Designing a minibinder against a concanavalin A-like lectin/glucanase

The target is a concanavalin A-like lectin/glucanase from leotiomyceta.

Target sequence: MRSFSSIAALPLAARIVAAGKYDAWKFGNMFTLGSDSSVITKATYTLVPPSIPCGTVISNQNDQPWMSIWVGISQSVSDQGSDLFQPLLNWAPDNSAAGCPASNTEWCVAASTFTGSTQVAQPYIAIPSKSDVDFELVYDASKGVTQKVWINGAMVSQQTDVDGNGKGPTYIYSSNECYQGACGTLPAYSWSNLTVTLAKADKTFGDSLQLTGATSTGVKTTDDGKTWHVDAIKINQDFFYTDGSNKQC

Starting minibinder: RRLTDDEIDLFLEAVAPPFASAFPDVFDDPDAEFELDPDGTITARTRLGEVKARLIPLRTSALLVVQHGNRIAFAFVPRTDELLDLFGLSR

Every structure and binding outcome here is a computer prediction, not a measurement.

Step 1. Changing binder Ala75 to Gln is predicted to weaken binding. This strand position only grazes the target's Ser117 and Thr118, and with glutamine the complex cannot be modelled reliably. The longer side chain may not fit this particular pose, and we keep the starting design.

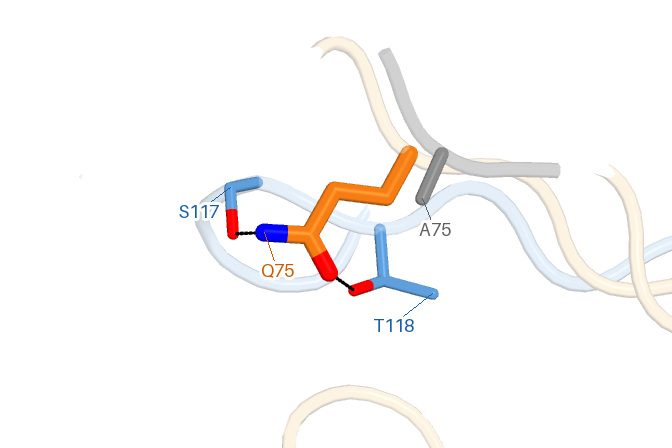
Ala75 to Gln beside target Ser117 and Thr118, with the old side chain gray, the new one orange and the target's residues blue. In every panel, a dashed line is a polar contact in that particular model; the discussion ignores those that don't recur across predictions.

Step 2. Phe19 to His with Ala75 to Ile gives a poorer predicted binder. Phe19, on the binder's first helix, rests against target Thr118, which Ala75 also brushes. The variant has no dependable placement, so either the more polar ring or the branched isoleucine could be responsible. We drop both.

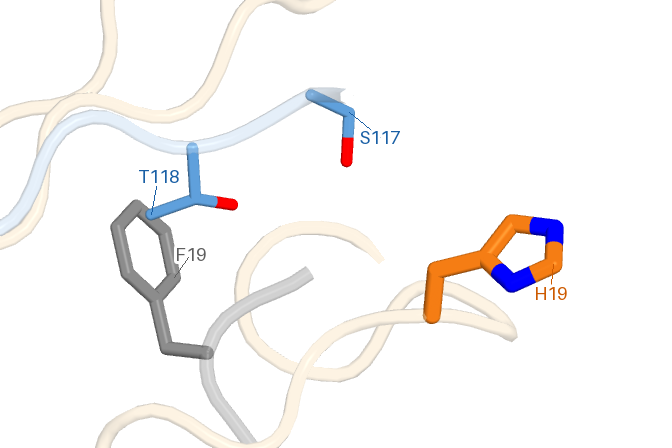
Phe19 to His near target Ser117 and Thr118, with the variant overlaid on the earlier design's pose.

Step 3. Phe74 to Tyr is predicted to strengthen binding greatly. This strand residue keeps its packing and backbone hydrogen bonding with target Gln119 but leaves target Leu10. The binder shifts, and its Arg59 comes off target Asn60. A more polar side chain may suit this spot, though the contacts don't explain so large a gain. Tyr74 enters the working design.

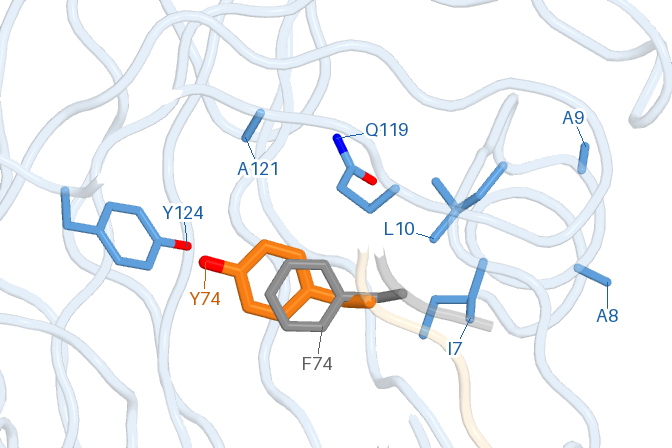
Phe74 to Tyr among target Leu10, Gln119, Ala121 and Tyr124.

Step 4. Leu63 to Arg with Arg71 to His is predicted to be neutral. Arg63 leans on target Trp66, which leucine hardly reached. His71 gives up a salt bridge to target Asp161, but keeps Gln159, adds Val120 and hydrogen-bonds to Gln122. Gains and losses on these binder strands may cancel, and neither substitution stays.

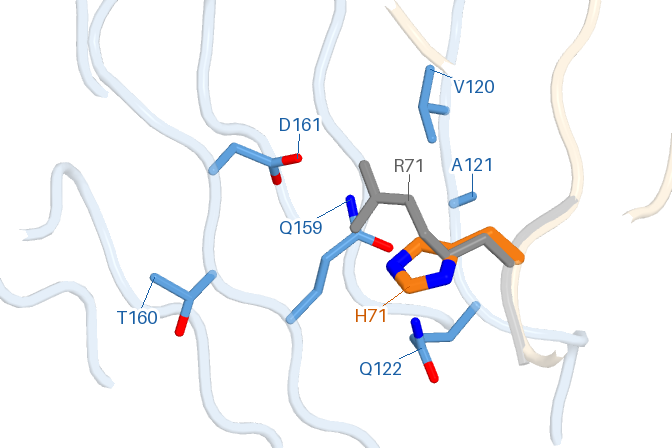
Arg71 to His near target Val120, Gln122, Gln159 and Asp161.

Step 5. Leu58 to Gln with Phe76 to Asp is expected to hurt badly. In a binder loop, Leu58 lies against target Gln64 and Tyr179, while Phe76 nestles among target Trp25, Trp66 and Tyr179. No trustworthy complex emerges. Putting a charge into that aromatic cluster is a likely cause, though the pair cannot be separated. We discard it.

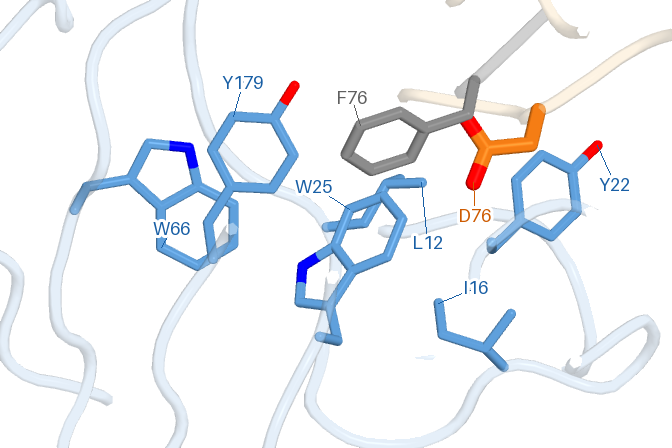
Phe76 to Asp among target Tyr22, Trp25, Trp66 and Tyr179.

Step 6. Ser61 to Ile with Ile72 to Met makes a far poorer predicted binder. Loop residue Ser61 hydrogen-bonds to target Asp23, which an isoleucine side chain cannot do. Ile72 pairs its backbone with target Ala121 and sits against Pro123, where flexible methionine may fit less well. The variant's placement is uncertain, and the working design stands.

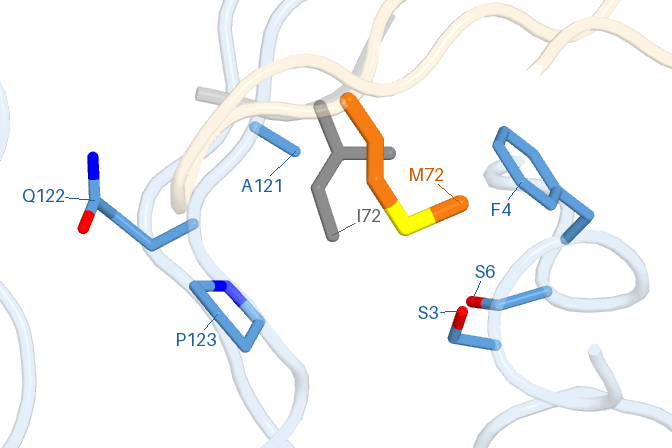
Ile72 to Met beside target Ala121, Gln122 and Pro123.

Step 7. Gly40 to Asp with Leu58 to Arg is predicted to be beneficial. Position 40 has no lasting target contact either way. Arg58 trades leucine's packing on target Gln64 and Tyr179 for a salt bridge to Asp63, while binder Arg59 loses its own. Position 58 may reach that charge better, though arginine is not tested alone. We carry both forward.

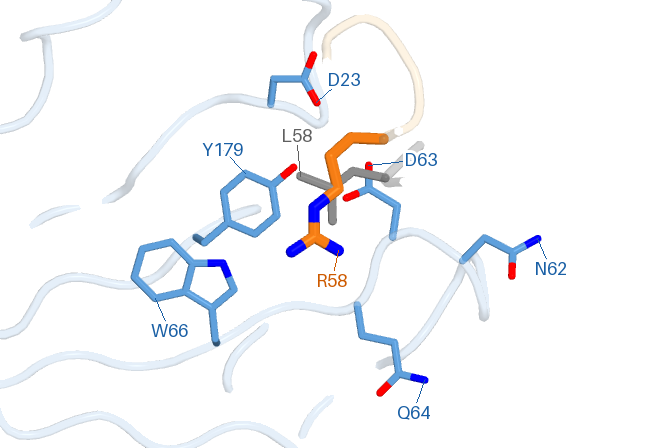
Leu58 to Arg near target Asp63, Gln64, Trp66 and Tyr179.

Step 8. Ser21 to Asp with Pro57 to Asp is predicted to be deleterious. Faint contacts with target Thr115 and Asn62, respectively, disappear. The binder moves: Arg58 gains target Tyr179, but Arg59 loses a backbone hydrogen bond to Asp63. Removing a rigid proline just before this loop, or adding negative charge, may unsettle it. We keep neither.

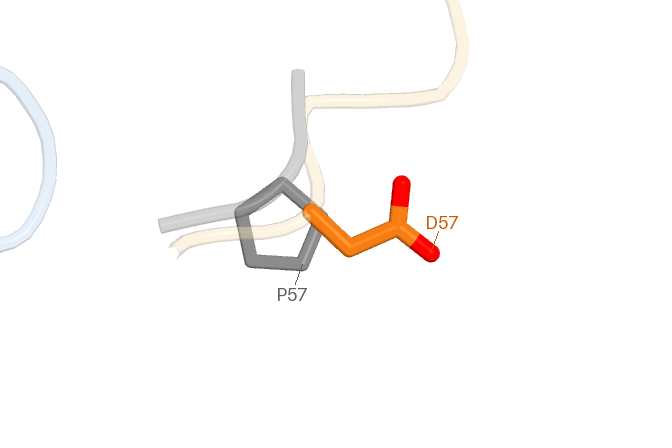
Pro57 to Asp, with no target residue near enough to draw.

Step 9. Ala73 to Glu is predicted to weaken binding severely. Alanine sits lightly against the target strand at Thr118, Gln119 and Val120, and glutamate leaves no credible docked arrangement. There is probably little room for a long, charged side chain between paired strands, so Ala73 stays.

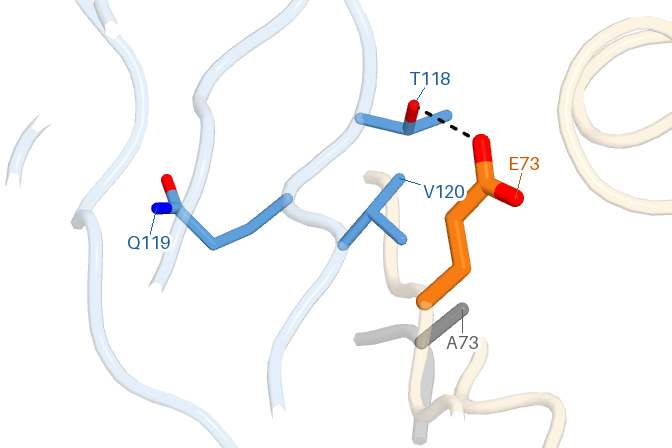
Ala73 to Glu facing target Thr118, Gln119 and Val120.

Step 10. Thr60 to Asn with Ala75 to Gln yields a better predicted binder. Binder position 60 lets go of target Ala19 and Asp23. In a shifted pose, Gln75 packs against target Ser117 and hydrogen-bonds to Thr118, and binder Arg59 regains its salt bridge. The same glutamine was unfavorable in step 1, so its value seems to depend on Asn60 or the substitutions adopted since. Both join the working design.

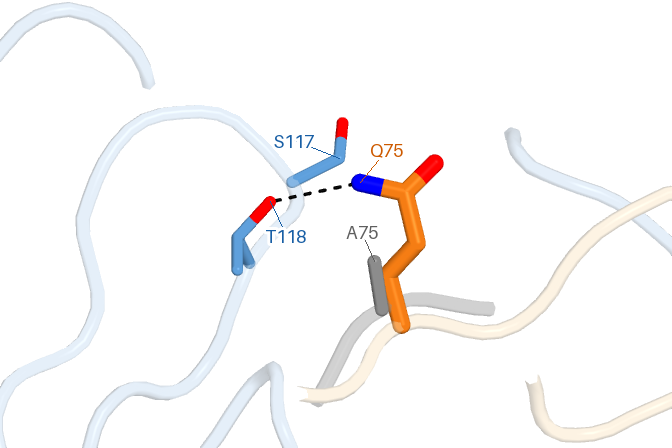
Ala75 to Gln beside target Ser117 and Thr118.

Step 11. Lys52 to Met with Ile56 to Val leaves predicted binding essentially unchanged. Neither of these binder strand positions holds a consistent target contact before or after, which probably explains the indifference. We leave both behind.

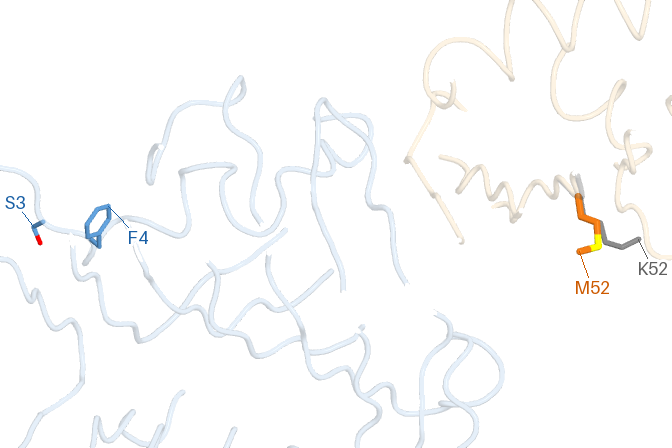
Lys52 to Met, with target Ser3 and Phe4.

Step 12. Arg54 to Asp with Tyr74 to Lys is expected neither to help nor to hurt. Position 54 stays off the interface. Lys74 loses the ring's packing on target Gln119 but preserves the backbone pairing, suggesting that this position can do without an aromatic ring. The working design retains Arg54 and Tyr74.

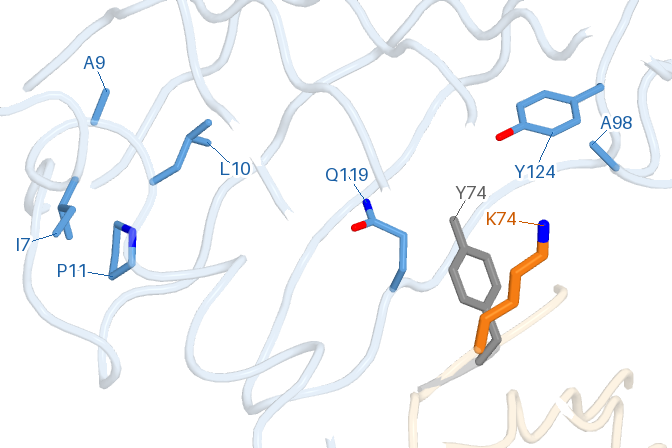
Tyr74 to Lys near target Leu10, Gln119 and Tyr124.

Step 13. Arg58 to Tyr with Val66 to Met is predicted to be strongly deleterious. Tyr58 settles on target Tyr179, giving up the salt bridge to Asp63 and a hydrogen bond to Gln64's backbone. As the binder shifts, its Phe76 moves from Tyr179 to target Tyr22. Tyrosine may be displacing Phe76 as well as removing a useful charge, though Met66, off the interface, could affect the fold. We reject the pair.

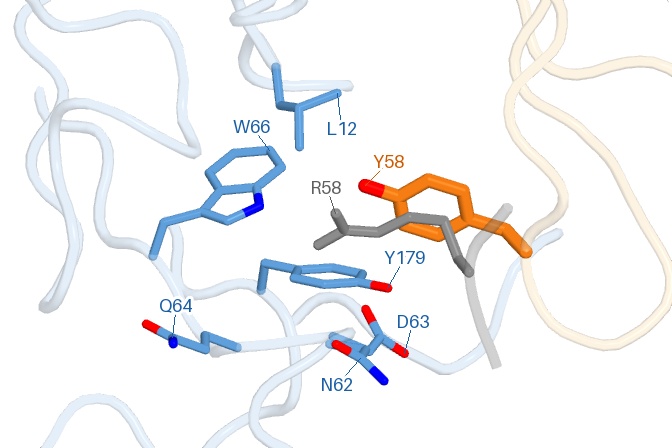
Arg58 to Tyr near target Asp63, Gln64, Trp66 and Tyr179.

Step 14. Lys52 to Leu with Ile72 to Trp is expected to hurt considerably. Position 52 remains out of contact. Trp72 keeps the backbone pairing with target Ala121 and reaches Gln122 and Tyr124, but leaves Pro123. Binder Ala22 and Arg59 lose their packing on target Val120 and Asp63, so the bulky ring may be levering the binder out of position. Neither substitution is kept.

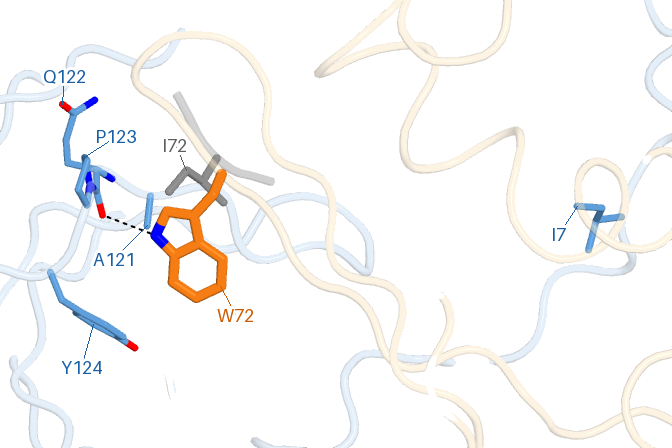
Ile72 to Trp among target Ala121, Gln122, Pro123 and Tyr124.

Step 15. Arg59 to Gln with Gln67 to Glu is predicted to be neutral. Gln59 loses the salt bridge to target Asp63, yet keeps its packing and backbone hydrogen bond there and adds a hydrogen bond to target Asn60. Position 67 stays clear of the target. With Arg58 next door, this charge may be dispensable. The working design is unchanged.

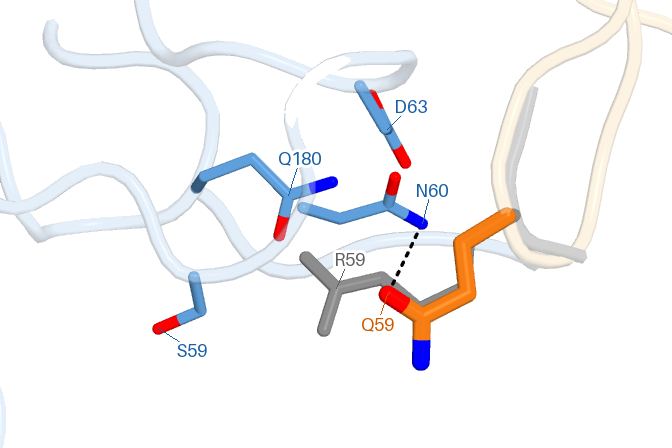
Arg59 to Gln beside target Asn60 and Asp63.

Step 16. Phe19 to Ala with Gln75 to Asn is predicted to strengthen binding. Ala19 withdraws from target Thr118, while Asn75 keeps the hydrogen bond to that threonine and now packs against it instead of Ser117. Removing the ring may let the shorter amide settle closer, though neither substitution is isolated. We adopt both.

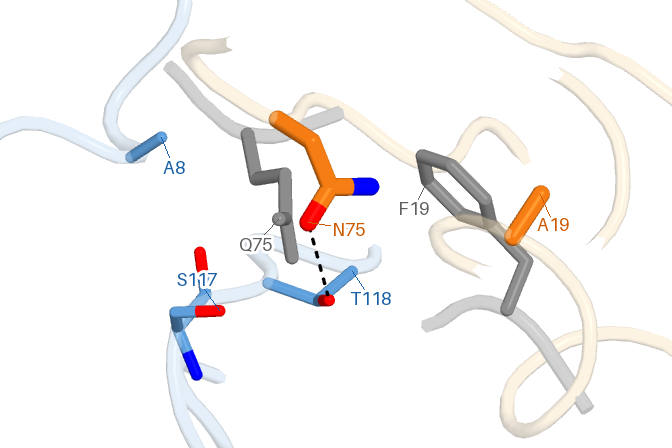
Gln75 to Asn and Phe19 to Ala near target Ser117 and Thr118.

This last design is the best overall and a far better predicted binder than the start, with a confidently modelled interface. It carries Ala19, Asp40, Arg58, Asn60, Tyr74 and Asn75.

Final sequence: RRLTDDEIDLFLEAVAPPAASAFPDVFDDPDAEFELDPDDTITARTRLGEVKARLIPRRNSALLVVQHGNRIAYNFVPRTDELLDLFGLSR

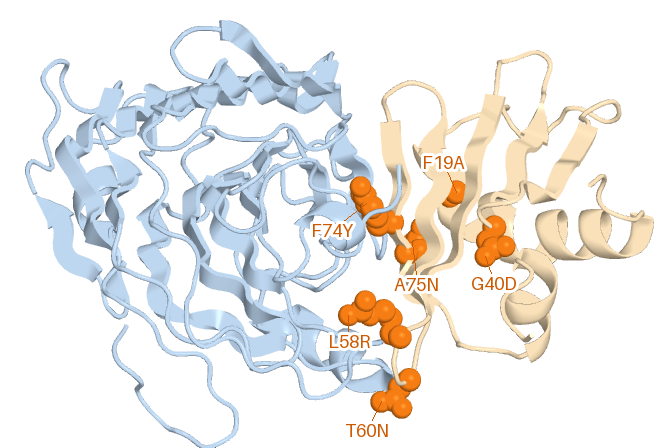
The final complex, with the target pale blue, the binder pale orange and side chains that differ from the start as orange spheres.

So what does this target want? The predictions favor a binder strand whose backbone pairs with target Ala121 and Gln119 through positions 72 and 74. Along it, they favor isoleucine at 72 against target Pro123, a small residue at 73, tyrosine or perhaps lysine at 74, and phenylalanine at 76 among target Trp25, Trp66 and Tyr179. An amide at 75 can engage target Thr118, depending on context, with asparagine faring best alongside binder Ala19.

In the binder's loop, the predictions favor Arg58 against target Asp63 and Ser61 against target Asp23, while the salt bridges from binder Arg59 and Arg71 appear replaceable. They argue against glutamate at 73 and, on evidence from paired substitutions, against aspartate at 76, methionine or tryptophan at 72, isoleucine at 61 and tyrosine at 58.